User: The target is a coenzyme Q-binding COQ10 START domain protein from Pseudomonadota: MPKINKTSLVNHSSSSMYELVKNVDDYSKFLPMCVDSNSSEQDDGSIIATVDIVFKGLPFSFTTININQPQKKISMKLKKGPFKSMSGYWEFIKIDEKNSKINFFLEWSFKNFLIEKTTGYVFNELSESLMDAFIQQADKNGK

The starting minibinder is: SDSLIDKMSDKELKKFGKKLEKLIKKQFKKGEFKKEFSKLLDELKRAFKNPKELREFLKNFIEN

Here is the predicted structure of the unmutated complex.
């Protein structure tokens, strides 16, 4: 099962990193591959989040159900997309007021091997780039 | 809310379809799963005959 497991020590507060990852509607403004993004809160407090990406002319789209634990964790599970399964989380661990440790875990299985060998590449590129993209945006915001 | 494929113009869908066609042909030339990729290529080529069919094919392929 394909997976990402990344950890980074960042010169940004856990709260600021949490807010960047939480605000899905802003992804299209700074994630290089993201052409559209939107979210809506459900009655139970969970978030329906849709991310539309294009890489090298190939589109990919997916929707998750997100559960946010303020300034600590964002959990994600599959709602819609060409997957058999997908789930993961972001953890935001406070070191001090200006520094945090960010954990990113994601695992997935594509619906079939035709997707895996064709458009699945787009999702793989997105997933590998996410940690660095959020850190770069945090750096830009801090200046 | 509207899906990514529903938001794309017919021109954009044709560009995506051609990119996908090239990827399928590349996989076919590698020799793995030739029957499956040949069938997929035939389905895609038929869908190119009109914009509505191409949109439905691509939507089913990348969103479901």
């Amino acid at each position: 099962m394909p997976k990402i497991n990344k950890t980074s020590l960042v010169n940004h507060s856990s709260s600021s990193m949490y807010e960047l990852v939480k605000n899905v509607d802003d992804y299209s403004k700074f994630l290089p591959m993201c052409v559209d993004s939107n979210s809506s809160e459900q009655d139970d407090g969970s978030i329906i989040a849709t991310v539309d990406i294009v890489f090298k002319g190939l589109p990919f789209s997916f929707t998750t159900i997100n559960i946010n634990q303020p300034q600590k964790k964002i959990s994600m599970k599959l709602k819609k997309g060409p997957f058999k399964s997908m789930s993961g989380y972001w953890e935001f661990i406070k070191i001090d007021e200006k520094n945090s440790k960010i954990n990113f875990f994601l695992e997935w299985s594509f619906k079939n091997f035709l997707i895996e060998k064709t458009t699945g590449y787009v999702f793989n590129e997105l997933s590998e780039s996410l940690m660095d993209a959020f850190i770069q945006q945090a750096d830009k915001n801090g200046k | 809310s509207d899906s990514l494929i529903d938001k794309m113009s017919d021109k954009e869908l044709k560009k995506f379809g051609k990119k996908l066609e090239k990827l399928i042909k590349k996989q076919f030339k590698k020799g793995e799963f030739k029957k499956e990729f040949s069938k997929l290529l035939d389905e895609l080529k038929r869908a190119f005959k009109n914009p509505k069919e191409l949109r439905e094919f691509l939507k089913n392929f990348i969103e479901n």

Where do they meet?

Reply: On target strands carrying Asp36, Asp52 and Leu58 to Ser61, and a helix spanning Phe113 to Thr119. All structures and binding effects here are computed, with no experimental measurements behind them.

User: What does the binder mutation Phe61Tyr do?

Reply: Phe61 rests on target Leu114 and Ile115. Predicted binding is about unchanged, so the start remains the working design. Tyrosine hydrogen-bonds to target Thr118 and the Leu114 backbone, perhaps only repaying the cost of removing water from its hydroxyl.

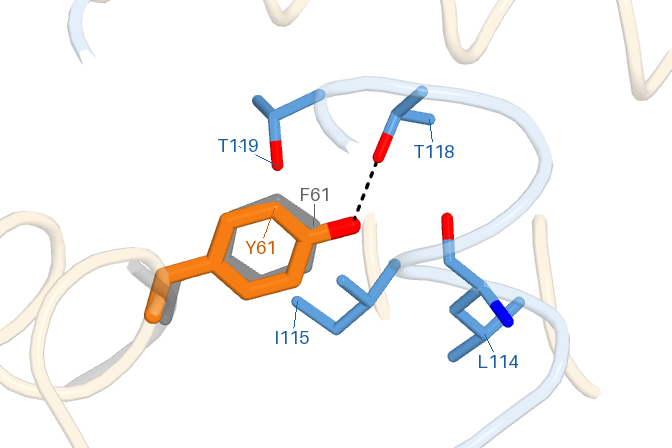
Phe61Tyr near target Leu114, Ile115, Thr118 and Thr119, with the old side chain gray, the new one orange and target residues blue. Throughout, dashed lines are the polar contacts of just the one model drawn; only those that persist from model to model count as bonds in the text.

User: And Phe16His?

Reply: Phe16 touches target Leu58, Pro59 and Thr119. This mutant is predicted to bind much better and becomes the working design. Histidine keeps Pro59 and hydrogen-bonds to the target's Gly57 backbone, while binder residues 61 and 62 gain backbone bonds to target Thr119 and Ser61. A polar ring probably suits this exposed backbone.

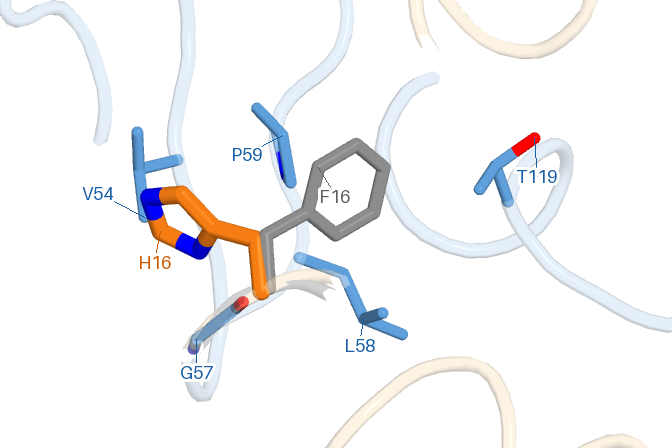
Phe16His beside target Gly57, Leu58 and Pro59.

User: Gln27Met/Glu63Ala?

Reply: Gln27 hydrogen-bonds to the target's Lys117 backbone; Glu63 only grazes target Ser61 and Lys80 to Pro82. The pair is predicted to be very harmful, leaving no reliable pose. Methionine's side chain cannot make that bond, though either mutation could be responsible.

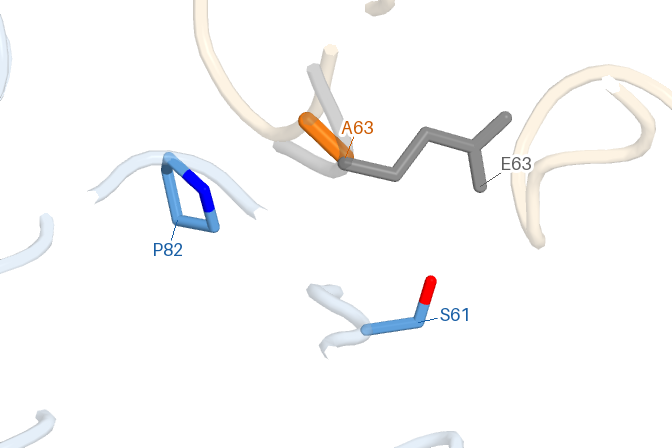
Glu63Ala near target Ser61 and Pro82.

User: What about Leu20Trp/Gln27Tyr?

Reply: Leu20 lies against target Thr118, and Gln27 bonds to target Lys117. The mutant is far less likely to bind, by the model, and its placement is uncertain. Two bulky rings may crowd the target helix.

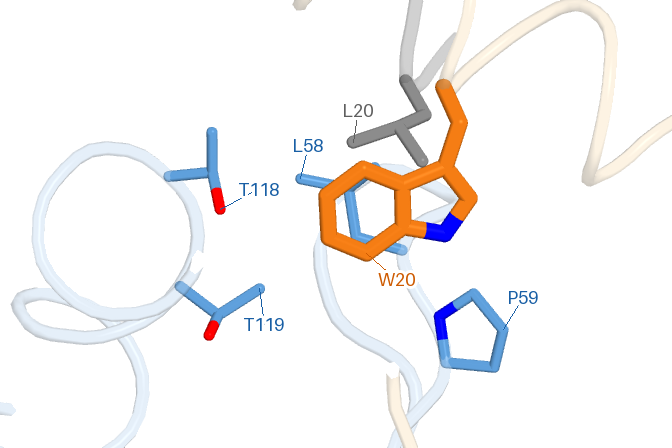
Leu20Trp among target Leu58, Pro59, Thr118 and Thr119.

User: Lys19Tyr/Glu36Leu?

Reply: Lys19 contacts target Gly57 and Leu58, and Glu36 contacts target Phe113. This is a much poorer predicted binder. Tyrosine bonds to the target's Lys56 backbone, but Leu36 leaves Phe113, and binder contacts with target Thr118 and Thr119 are lost. The loop gain seemingly cannot offset a looser hold on the helix.

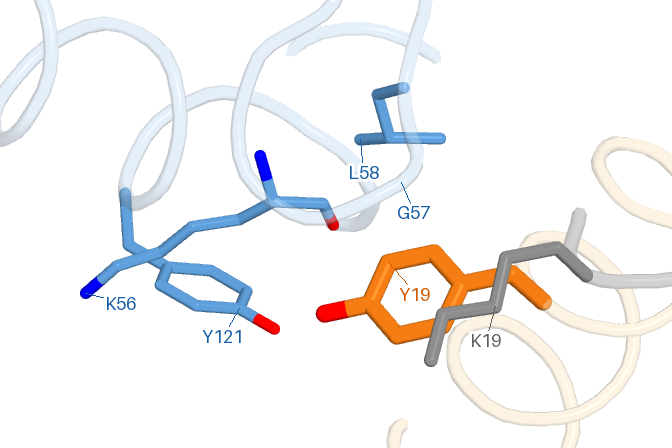
Lys19Tyr beside target Lys56, Gly57 and Leu58.

User: Leu20Val?

Reply: Leu20 meets target Thr118, and the mutant is predicted to bind much worse. Valine merely brushes target Leu58 and Thr119, so it is probably too short to fill the space.

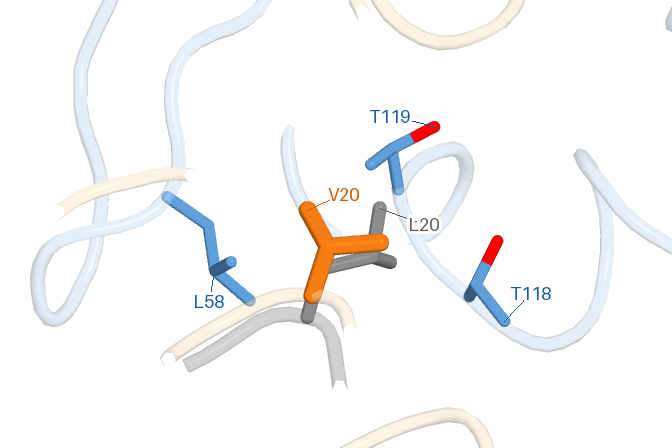
Leu20Val near target Leu58, Thr118 and Thr119.

User: How does Glu36Ala fare?

Reply: Glu36 leans on target Phe113. The mutation is predicted to be very harmful. Alanine hardly reaches that ring, and binder contacts with target Thr118 and Thr119 weaken. Glutamate's long, unbranched chain may help seat the binder on the helix.

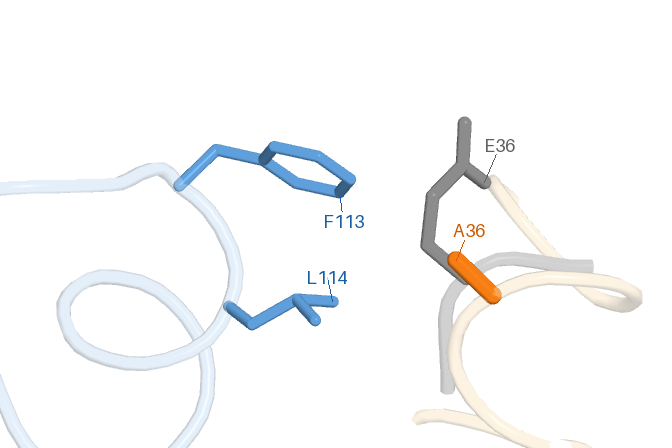
Glu36Ala near target Phe113 and Leu114.

User: Lys7Phe/Ile24Asn?

Reply: Lys7 forms salt bridges with target Asp36 and Asp52; Ile24 skims target Thr118. By the model, this mutant is far less likely to bind, with no dependable pose. Phenylalanine cannot pair with those acids, and asparagine might also unsettle the binder's helix.

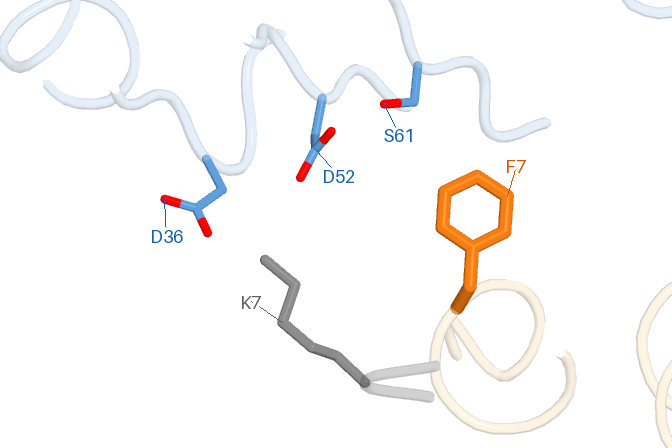
Lys7Phe, overlaid on the working design's pose, near target Asp36, Asp52 and Ser61.

User: Lys7Pro/Glu36Leu?

Reply: Lys7 pairs with the two target aspartates, and Glu36 touches target Phe113. Predicted binding is much worse, and no convincing pose emerges. Losing the charge and changing the helix contact could both contribute.

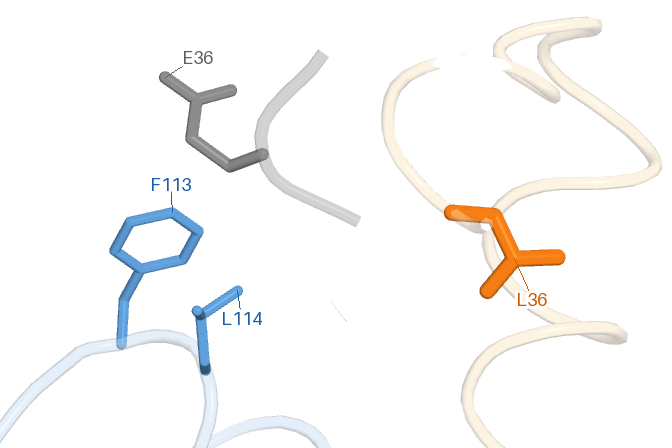
Glu36Leu, overlaid on the working design's pose, near target Phe113 and Leu114.

User: What happens with Gln27Glu/Phe37His?

Reply: Gln27 bonds to target Lys117, while Phe37 covers target Phe113, Leu114 and Lys117. The result is a poorer predicted binder. Glutamate still touches Lys117 but loses the backbone bond, plausibly because it lacks a hydrogen donor. Histidine loses its Lys117 contact and is less hydrophobic.

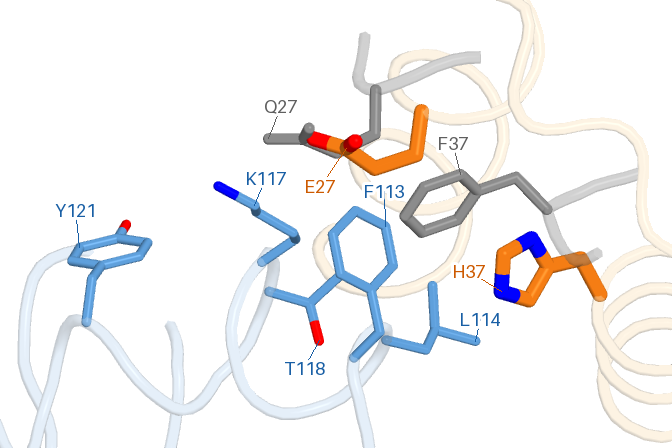
Gln27Glu/Phe37His near target Phe113, Leu114 and Lys117.

User: Lys19Arg/Leu23Phe?

Reply: Lys19 lies along target Gly57 and Leu58, and Leu23 on target Thr118. The mutant is predicted to bind worse. Arginine bonds to the target's Lys56 backbone, but Phe23 trades Thr118 for Leu58, which may weaken the grip on the helix.

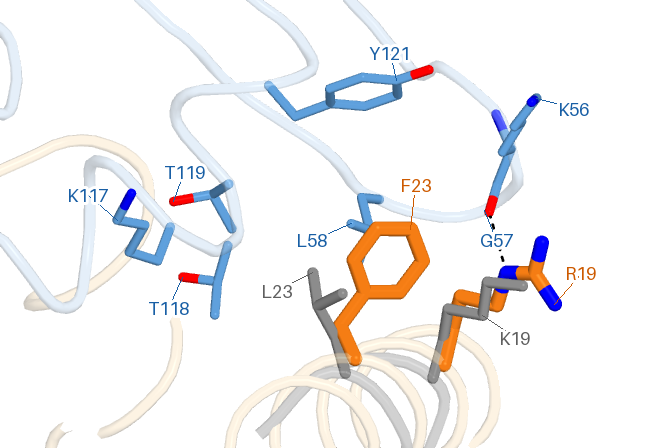
Lys19Arg/Leu23Phe near target Lys56, Gly57, Leu58 and Thr118.

User: Met8Phe/Glu43Lys?

Reply: Met8 touches target Pro59; Glu43 has no lasting target contact. Together the mutations are predicted to be harmful. Phe8 adds target Val54, yet binder contacts with target Thr118 and Thr119 drop away, suggesting a shift toward the strands at the helix's expense.

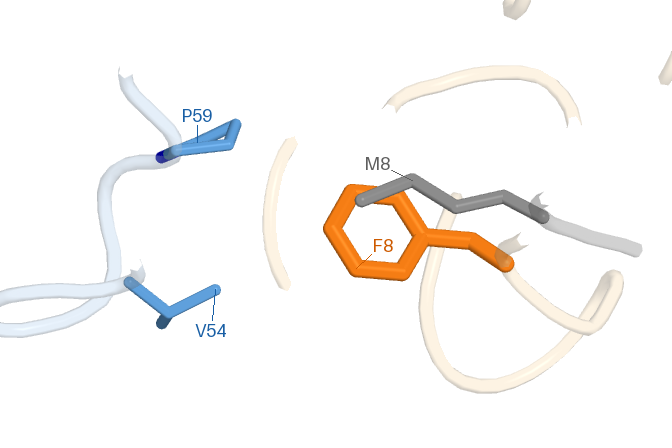
Met8Phe beside target Val54 and Pro59.

User: And Phe28Ile/Ile62Val?

Reply: Phe28 makes no consistent target contact. Ile62 sits on target Pro59 and Phe60, bonding backbone to backbone with Ser61. This better predicted binder becomes the working design. Valine keeps those contacts, Ile28 stays off the target, and binder Leu4 regains target Pro59. Such small differences don't clearly explain the gain.

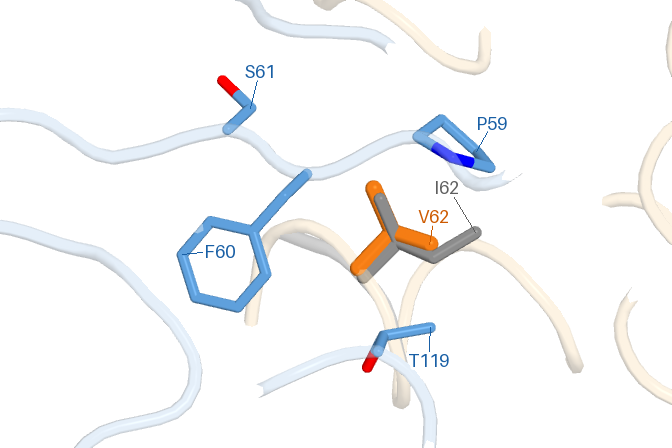
Ile62Val beside target Pro59, Phe60 and Ser61.

User: Ile5Glu/Glu36Asp?

Reply: Ile5 grazes target Pro59, and Glu36 rests on target Phe113. The mutant is predicted to bind far worse and has no trustworthy pose. Aspartate may fall short of Phe113, or Glu5 may be repelled by the target's acids.

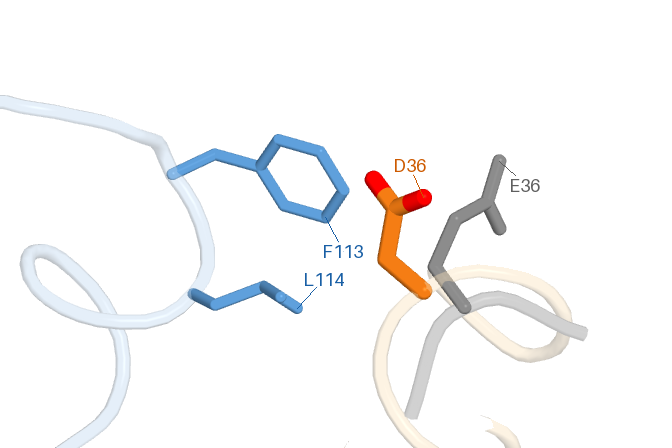
Glu36Asp, overlaid on the working design's pose, near target Phe113 and Leu114.

User: Leu4Phe/Leu20Phe?

Reply: Leu4 contacts target Asp52, Pro59 and Ser61; Leu20 contacts target Thr118. The pair is predicted to be helpful and is carried forward. Phe4 adds target Val35, Val54 and Phe60, while Phe20 spans target Leu58, Thr118 and Thr119. Both rings probably fill spare room, though their contributions can't be separated.

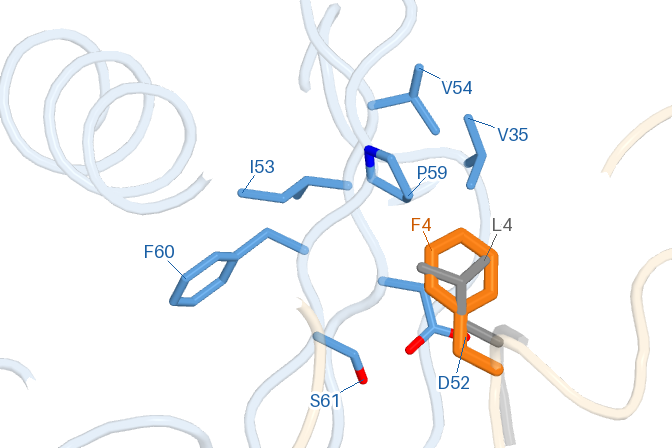
Leu4Phe among target Val35, Asp52, Val54, Pro59, Phe60 and Ser61.

User: Phe4Tyr/Phe37Leu?

Reply: Phe4 covers that strand patch, and Phe37 touches target Leu114 and Lys117. This mutant is much less likely to bind, by the model. Tyr4 loses target Pro59 through Ser61, Leu37 loses Lys117, and binder Lys7 no longer pairs with target Asp52. The hydroxyl may displace the ring, while leucine offers less reach.

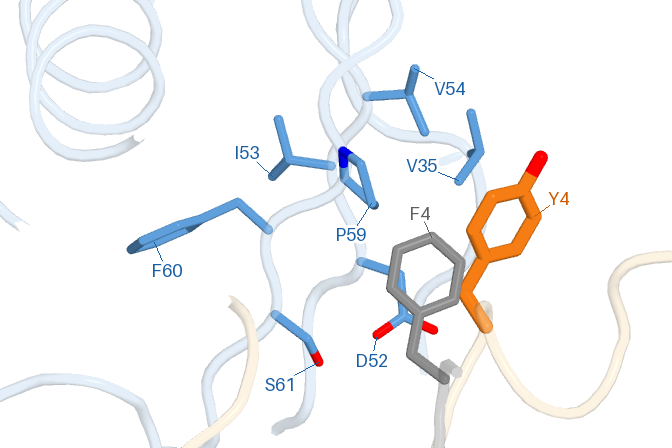
Phe4Tyr near target Val35, Asp52, Val54 and Pro59.

User: Which design is best overall?

Reply: The one carrying Leu4Phe/Phe16His/Leu20Phe/Phe28Ile/Ile62Val, predicted to bind much better than the start, with a confidently modelled interface: SDSFIDKMSDKELKKHGKKFEKLIKKQIKKGEFKKEFSKLLDELKRAFKNPKELREFLKNFVEN

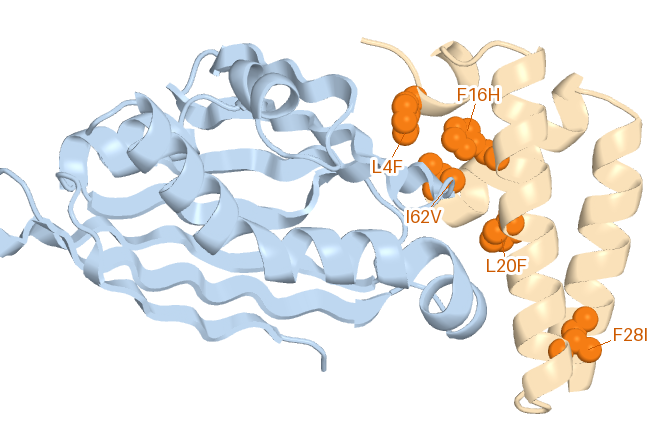
The final complex, with the target pale blue, the binder pale orange and side chains that differ from the start as orange spheres.

User: What does this target want from a binder?

Reply: The predictions favor holding the strands and the helix together. On the strand side, that means binder Phe4 on the patch around target Val54, a positive Lys7 by the target aspartates, His16 bonding to the target's Gly57 backbone, and Val62 pairing its backbone with target Ser61.

Along the target helix, they favor Phe20 and Leu23 on Thr118, a hydrogen donor like Gln27 at the Lys117 backbone, Glu36 on Phe113, and aromatic rings at binder positions 37 and 61 against Leu114.

They disfavor shortening binder residues 20 or 36, removing the charge at 7, and gaining loop or strand contacts at the helix's expense. The evidence is clearest for positions 16, 20 and 36, where single mutations shift predicted binding; most of the rest is inferred from paired mutations.